Side-chain replacements in a minibinder against a bacterial dATP/dGTP diphosphohydrolase domain

A phenylalanine on one of the target's strands stands out in this site, offering both an aromatic ring to pack against and a backbone open to hydrogen bonding. The target is a bacterial dATP/dGTP diphosphohydrolase N-terminal domain-containing protein, and the sequence shown may be one domain of it. The binder is an 81-residue minibinder. All structures and outcomes here come from comparing computed models, and none is measured.

Target sequence: MNGTELIQKERKRQIESEGWSAKHDSKHTDASLALAAVCYAAPGRLFVRKDYANGPAFEDPWPESWEERHDKREFDGNVLIPNEKLPKKQRIRNLVKAGALIAAEIDRLSHKE

Starting binder sequence: SESFEEAFRRAAERASKRLKKEGGKRGYLRLDVLVYNFDQAEDEEEAKAAVDRLSERYGKLPEALREFGEDYFSIKERFLQ

The two are predicted to dock like this:
């Protein structure tokens, strides 16, 4: 099974098993699908600068609006394991999730138009 | 003698074990996020201020992570003399 077939299968699973339809996804107006995809695709840990009234802080880009159960990234206790340090099978699995989430964002944008 | 990386890793391991024992939620401020903010700060006061700003997302800092923060700057001071 090649990469596009794996991504298609994962997108189907997300829709069927987790209820991530285009209609459900249309409720995510904060680019959260794309952010989650980036988190699964990136080789290392990512941090985004958030500017508060009294100065900056650096945060995990994972969507804060999502329930914790949706974050399937690998952790060693309280520390995120960089994707590049994962076993090959898990690294590929995360890339497949990223692709499916990008497809979901495309579907979301296309549905609004 | 112990390197900075070894001292830091041991402190991080202690904090992680305590969070696990306390039944720590993944929604709390993560150790890796804390460390990154500390590395970006010019000093301890800026680091603490940045963590306080993160409270909107992560809530109050767990005891284990607060203690790690103190250890972090103690270790850093020891190796930056």
């Amino acid at each position: 099974m090649n990469g596009t077939e794996l991504i298609q299968k994962e997108r189907k699973r997300q829709i069927e098993s987790e209820g991530w339809s285009a209609k459900h996804d249309s409720k995510h107006t904060d680019a959260s699908l794309a952010l989650a995809a980036v988190c699964y695709a990136a080789p290392g840990r990512l941090f985004v600068r958030k500017d508060y009234a009294n100065g900056p802080a650096f945060e995990d880009p994972w969507p804060e609006s999502w329930e914790e159960r949706h974050d399937k990234r690998e952790f060693d206790g309280n520390v995120l394991i960089p994707n590049e340090k994962l076993p090959k099978k898990q690294r590929i699995r995360n890339l497949v999730k990223a692709g499916a989430l990008i497809a979901a964002e495309i579907d979301r944008l296309s549905h609004k138009e | 003698s112990e390197s900075f990386e070894e001292a830091f890793r041991r402190a991080a391991e202690r904090a992680s074990k305590r969070l696990k024992k306390e039944g720590g939620k993944r929604g709390y401020l993560r150790l890796d996020v804390l460390v990154y903010n500390f590395d970006q700060a010019e000093d301890e006061e800026e680091a603490k201020a940045a963590v306080d700003r993160l409270s909107e997302r992560y809530g109050k800092l767990p005891e284990a992570l607060r203690e790690f923060g103190e250890d972090y700057f103690s270790i850093k001071e020891r190796f930056l003399q």

The phenylalanine is target F58. In the starting model, the binder's second helix lies against it and target F47, while the beginning of that helix meets target R45 and the loop containing N78, V79 and L80. The binder's third helix covers target Y52 to E59. Each trial is compared with the baseline, meaning the best design up to that point, and replacement positions always refer to the binder.

Trial 1. The replacement is D to Q at position 32, in the second helix. The aspartate forms a salt bridge with target R45, packs against R45 and V79, and hydrogen bonds to the backbone of target L80. The modelled interface deteriorates. Glutamine still touches R45 and hydrogen bonds to it, but the charge pairing and the links to V79 and L80 are gone. A short, acidic side chain probably suits this spot because it can engage the arginine and the adjacent loop together.

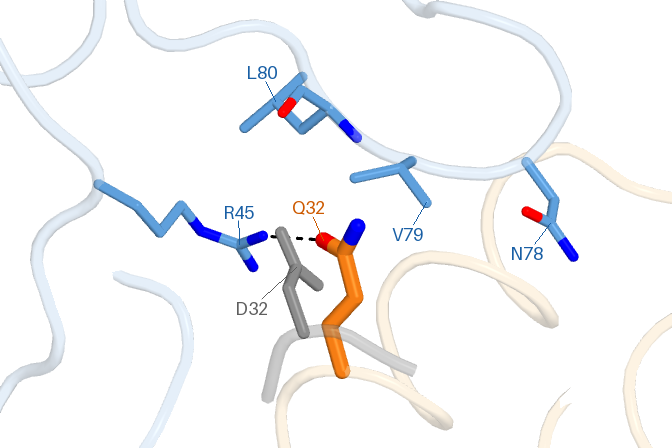
D to Q at position 32 beside target R45, N78, V79 and L80, with the old side chain in gray, the new one in orange and target residues in blue. Each close-up shows one of several predicted models, with close polar atoms joined by dashes; some don't hold up in repeat predictions, and the text doesn't count them.

Trial 2. L to I at position 54 alters a third-helix residue that rests on target A57 and E59. The result is a predicted loss. Isoleucine keeps the contact with A57 but no longer reaches E59. The two side chains are equally large, so shape is the likely cause: isoleucine branches nearer the backbone and may cover this strand less well.

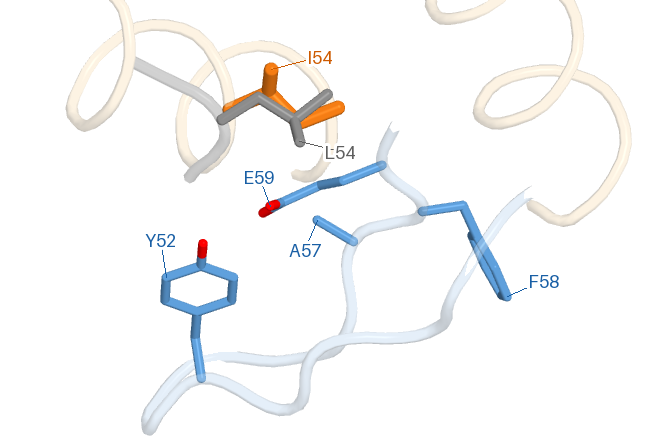
L to I at position 54, with target Y52, A57, F58 and E59.

Trial 3. This trial combines L to I at position 19, L to H at position 31, D to N at position 32 and N to L at position 37. Binder L19 touches target N78, and binder L31 hydrogen bonds to N78 through its backbone while packing against V79. Binder D32 pairs with target R45, and binder N37 bonds to the backbone of target F58. The modelled interface deteriorates sharply, and the binder adopts a different pose. Its H31 now lies against target F47, E59 and D60, its N32 meets E59, and its I19 and L37 have no consistent partner. Several anchors change at once, so the loss cannot be assigned to one.

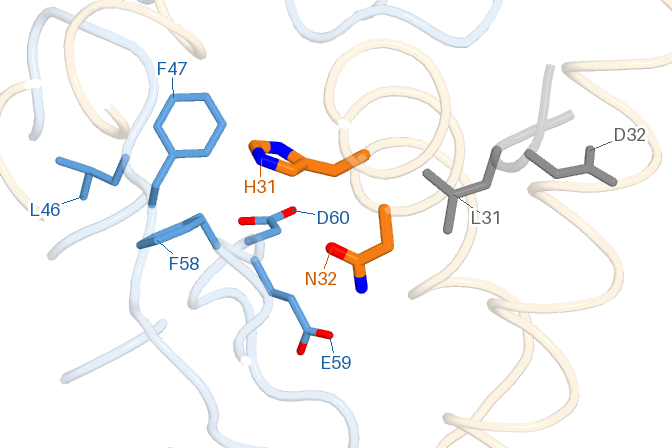
L to H at position 31 and D to N at position 32, with the old binder laid onto the new pose and target L46, F47, F58, E59 and D60 drawn.

Trial 4. N to V at position 37 is made alone, where the second-helix asparagine both touches target F58 and hydrogen bonds to its backbone. A large predicted loss follows, and the model cannot place the binder with confidence. Valine has no polar side-chain group to offer the strand, which suggests that the asparagine's hydrogen bond helps fix the helix in place.

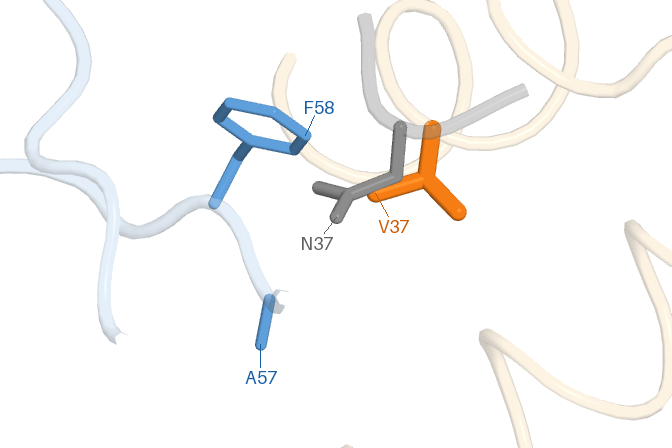
N to V at position 37, near target A57 and F58.

Trial 5. The replacements are S to H at position 16, N to F at position 37, Q to N at position 40 and R to Q at position 53. Binder S16 only grazes target D76 to N78, while binder N37 and Q40 meet target F58. Binder R53 lies along target Y52, N54, G55 and P56, bonding to the backbone of the last three. The modelled interface deteriorates greatly, leaving no reliable pose. Removing N37 could be enough, given trial 4, although glutamine also lacks the reach and hydrogen-bonding capacity of arginine at 53.

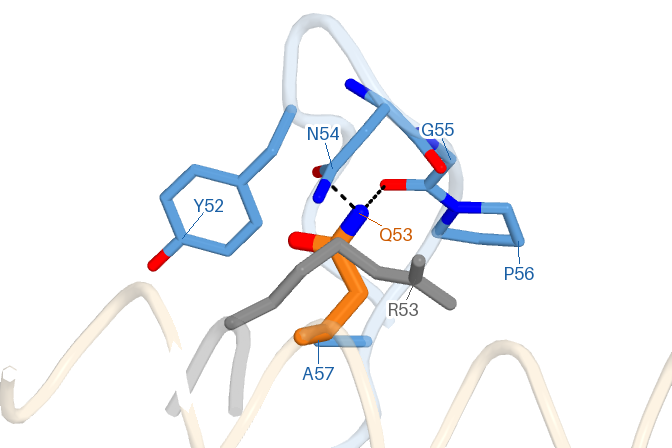
R to Q at position 53, with target Y52, N54, G55, P56 and A57.

Trial 6. L to Q at position 29 changes a loop residue that makes only slight contact with target N78. The modelled interface is essentially unchanged, and the baseline stays. Glutamine is just as peripheral as leucine. Nearby contacts are traded, with binder R30 gaining a salt bridge to target D71 and binder D32 losing its packing against target R45. The position appears to tolerate a polar side chain without benefiting from it.

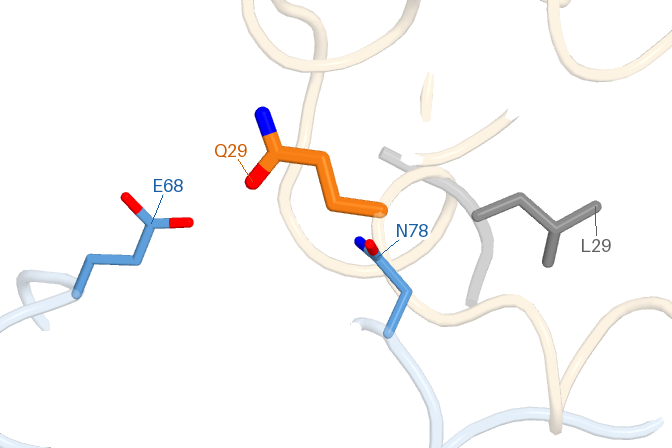
L to Q at position 29, with target E68 and N78.

Trial 7. This variant has L to G at position 31, Y to H at position 36, L to K at position 54 and E to A at position 56. Binder L31 sits against target N78 and V79, and binder Y36 against target F47 and F58. In the third helix, L54 covers target A57 and E59, and E56 touches target Y52. The predicted loss is large, with no dependable placement of the binder. Reduced nonpolar packing across several patches is a plausible cause, but the individual effects are not separated.

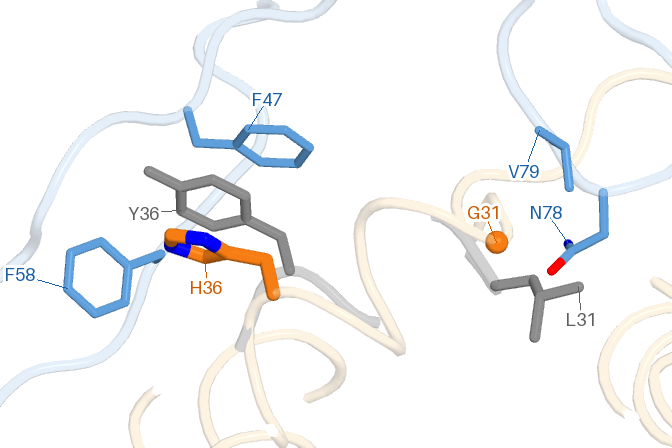
Y to H at position 36 and L to G at position 31, with the variant laid onto the earlier design's pose and target F47, F58, N78 and V79 drawn.

Trial 8. Q to S at position 40 shortens a second-helix side chain that packs against target F58. The modelled interface deteriorates. Serine makes no lasting contact with the target, and the pose shifts, separating binder L19 from target N78 and binder R30 from target D60. Serine is probably too short to reach F58.

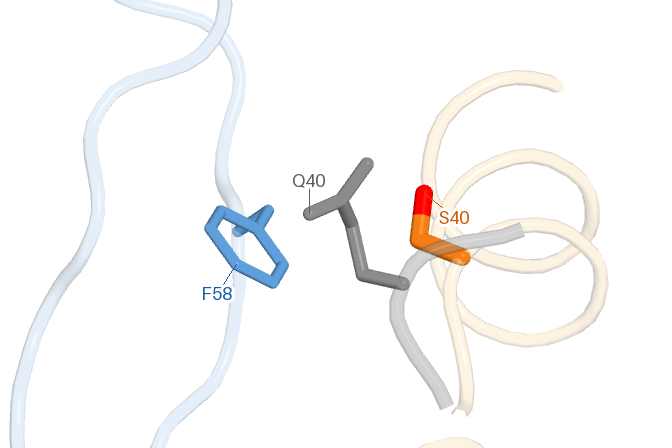
Q to S at position 40, beside target F58.

Trial 9. L to K at position 54 is now made alone, again replacing the leucine that covers target A57 and E59. It gives a predicted loss. The pose shifts, and lysine hydrogen bonds to the backbone of target F58 in place of the leucine's packing. It forms no salt bridge with E59, despite the complementary charge. Together with trial 2, this suggests that leucine's close fit matters more here than an added charge.

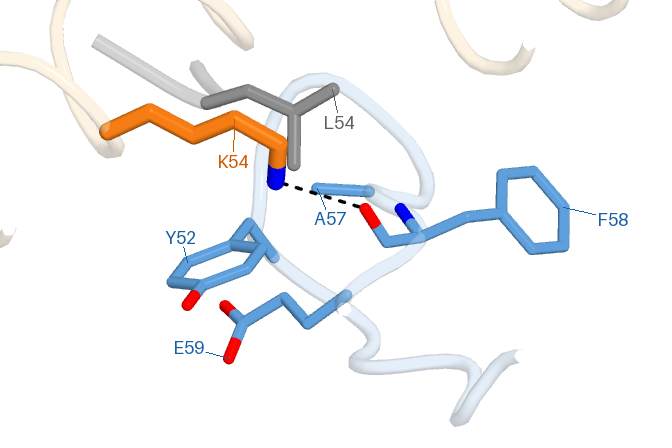
L to K at position 54, with target Y52, A57, F58 and E59.

Trial 10. The replacement is R to W at position 30, in the loop before the second helix. The arginine packs against target D60 and F75 and forms a salt bridge with D60, but it also lies near the positive charge of target R73. The modelled interface holds about level, and the baseline is retained. Tryptophan finds no stable contact, so the arginine appears to add little overall in this design. Repulsion from R73 may offset its attraction to D60.

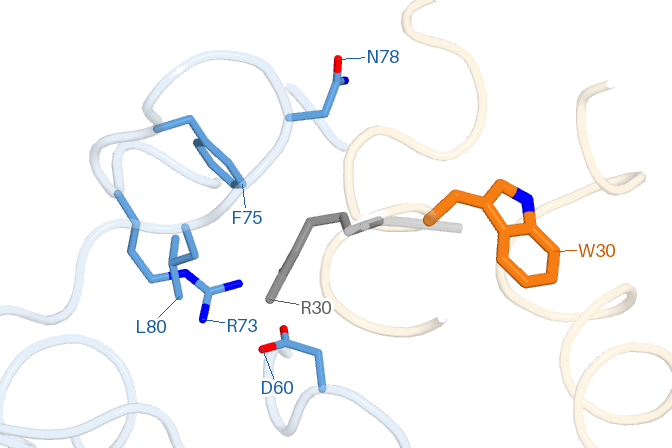
R to W at position 30, with target D60, R73, F75, N78 and L80.

Trial 11. D to M at position 32 puts a nonpolar side chain where aspartate engages target R45, V79 and the backbone of L80. The modelled interface deteriorates severely, and no pose is predicted with confidence. Methionine has no charge and is a poor hydrogen-bond partner. That may explain why it fares worse than the glutamine of trial 1, which still bonds to R45.

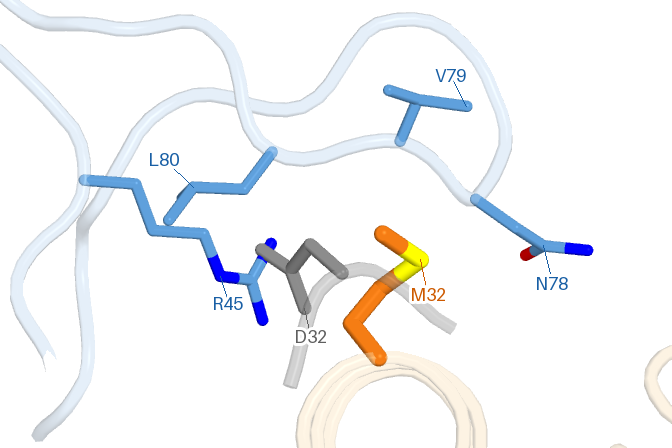
D to M at position 32, with target R45, N78, V79 and L80.

Trial 12. The replacements are E to R at position 13, G to L at position 27, Y to Q at position 36 and L to G at position 80. Binder E13 and L80 have no regular target contact, binder G27 brushes target E68, and binder Y36 packs against target F47 and F58. The modelled interface improves, and all four are carried into the new baseline. Binder R13 forms a salt bridge with target D76, and binder Q36 keeps the contacts with both phenylalanines. Binder L27 just reaches target D60, while G80 stays clear of the target. Elsewhere, binder S16 gains hydrogen bonds to target N78, and binder F8 meets target V79. A closer fit of the first helix to this loop may explain the gain, though no replacement is isolated.

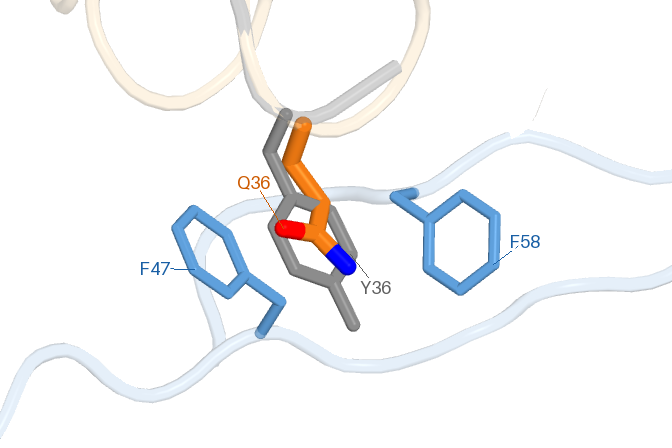
Y to Q at position 36, with target F47 and F58.

Trial 13. The new baseline receives R to S at position 26, R to Y at position 30, N to V at position 37 and A to E at position 50. Binder R26 packs against target E68 and F75. Binder R30 pairs with target D60, touches F75 and L80, and bonds to the backbone of L46. Binder N37 bonds to target F58, and binder A50 skims target P56 and A57. The outcome is a large predicted loss, with the binder's position left uncertain. Valine at 37 has the same effect alone in trial 4, so little can be concluded about the other replacements.

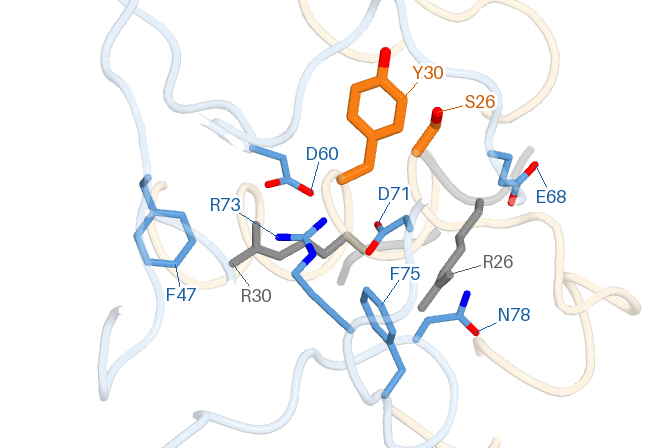
R to Y at position 30 and R to S at position 26, with the variant laid onto the earlier design's pose and target F47, D60, E68, D71, R73, F75 and N78 drawn.

Trial 14. V to R at position 33 changes a second-helix residue that packs against target F47, E59 and D60. The modelled interface deteriorates steeply, and the model settles on no trustworthy pose. Although the neighbouring acids might seem to invite a positive charge, arginine is probably too large for the space that valine fills.

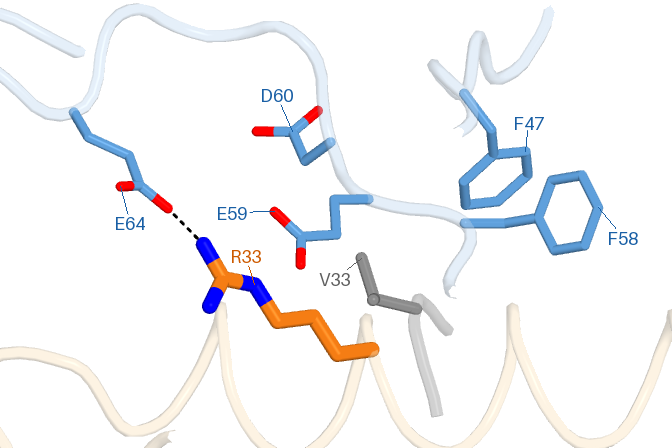
V to R at position 33, with target F47, F58, E59, D60 and E64.

Trial 15. This trial joins R to Y at position 13, R to L at position 30, Q to M at position 40 and R to Y at position 53. Binder R13 and R30 form salt bridges with target D76 and D60, respectively. Binder Q40 touches target F58, and binder R53 bonds to the target backbone from N54 to P56. There is a large predicted loss, and the pose shifts. Binder Y13 and L30 lack steady partners, while binder M40 still meets F58. Binder Y53 packs against target Y52, A57 and E59 and hydrogen bonds to E59, but gives up the backbone bonds. The combined loss of the arginines' polar contacts is a likely cause.

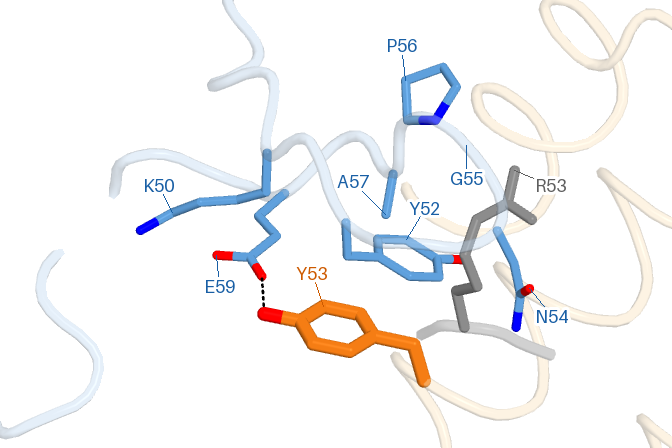
R to Y at position 53, with target K50, Y52, N54, G55, P56, A57 and E59.

Trial 16. Q to R at position 40 lengthens the side chain lying against target F58 and adds a charge. There is no appreciable predicted change, so the baseline keeps glutamine. Arginine packs against F58 as well. Set beside the serine of trial 8, this suggests that the position needs reach more than a particular end group.

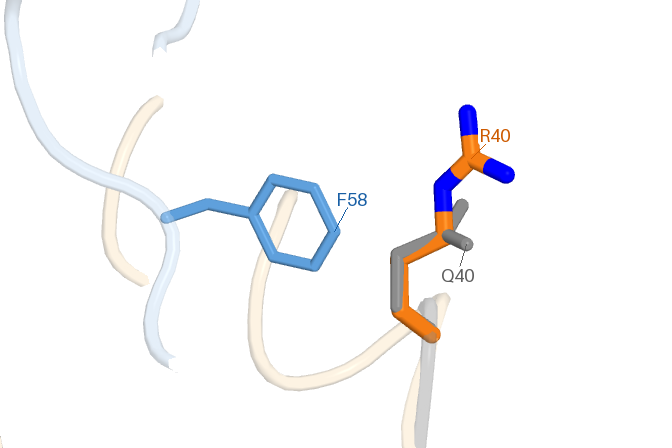
Q to R at position 40, beside target F58.

Trial 17. V to S at position 33 places a small polar residue where valine contacts target F47, E59 and D60. The modelled interface deteriorates greatly. Serine makes only glancing contact with these residues and target F58. Binder R26 also loses its packing against target E68, and binder R30 against target L80. With arginine also disfavored, the position appears to need a compact nonpolar group that fills the space beside F47.

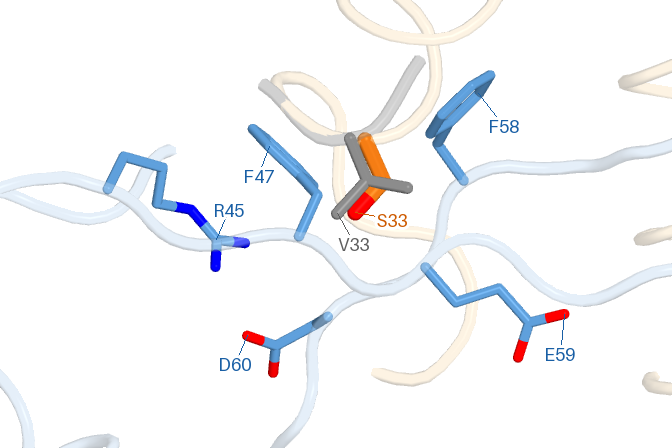
V to S at position 33, with target R45, F47, F58, E59 and D60.

Trial 18. The replacements are R to Y at position 13, L to R at position 31, Q to K at position 36 and Q to L at position 40. Binder R13 pairs with target D76, and binder L31 packs against target N78 and V79, bonding to N78 backbone to backbone. Binder Q36 meets target F47 and F58, and binder Q40 meets F58. The predicted loss is again large, and the complex cannot be modelled with confidence. The variant removes a salt bridge and puts positive charges against largely nonpolar surfaces. Either could contribute.

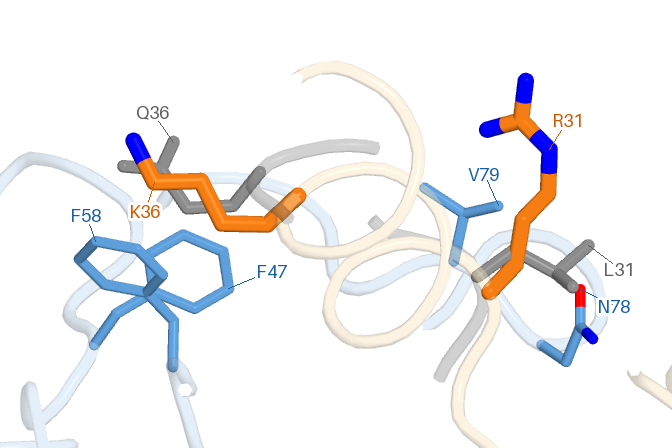
L to R at position 31 and Q to K at position 36, with target F47, F58, N78 and V79.

Trial 19. L to I at position 29 alters a loop residue whose backbone, in the current baseline, hydrogen bonds to target N78. The result is a predicted gain, and the replacement is carried forward. Isoleucine keeps the same bond and adds no new contact, so the contacts do not explain the improvement. Its branch near the backbone may steady the loop, an effect that the glutamine of trial 6 would not supply.

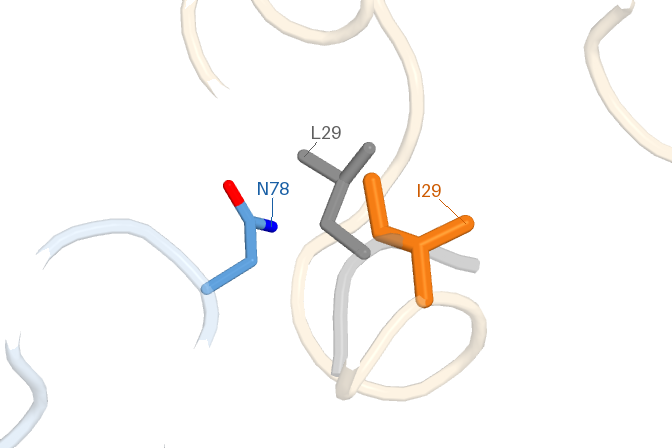
L to I at position 29, beside target N78.

The design from trial 19 is the best overall. It carries R13, L27, Q36 and G80 from trial 12 together with I29. Its modelled interface is far better than that of the starting binder and is predicted with confidence.

Final binder sequence: SESFEEAFRRAARRASKRLKKEGGKRLYIRLDVLVQNFDQAEDEEEAKAAVDRLSERYGKLPEALREFGEDYFSIKERFGQ

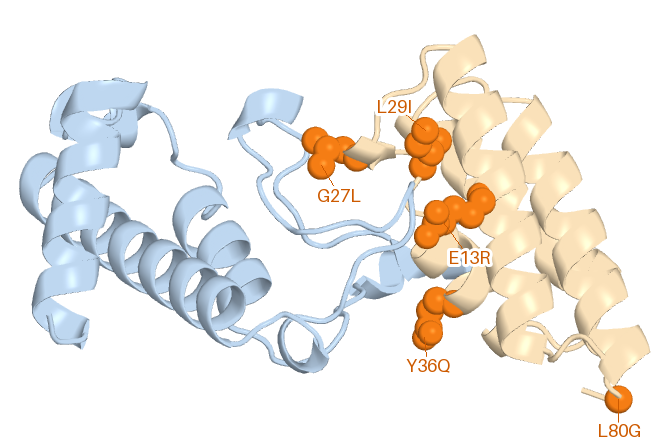
The whole final complex, with the target in pale blue, the binder in pale orange and the side chains that differ from the start as orange spheres.

The predictions favor a binder whose second helix fits closely against target R45, F47 and F58. The clearest preferences are a short acid at position 32 for target R45 and the L80 backbone, a compact nonpolar valine at 33 beside target F47, and an asparagine at 37 to bond with the backbone of target F58. Position 40 needs enough length to reach F58, which glutamine and arginine both provide. In the third helix, leucine at 54 is favored over target A57 and E59.

Around this core, the best model holds the target's D76 to V79 loop with binder R13, S16, L19, I29 and L31. Binder Q36 lies against target F47 and F58, and binder R53 bonds to the target backbone from N54 to P56. Of these residues, only I29 is supported by a single replacement. The predictions argue against removing the charge at 32, putting a long charged or small polar residue at 33, making 37 nonpolar, shortening 40 to serine, or placing isoleucine or lysine at 54. A nearby acid on the target is not by itself a reason to add a positive charge.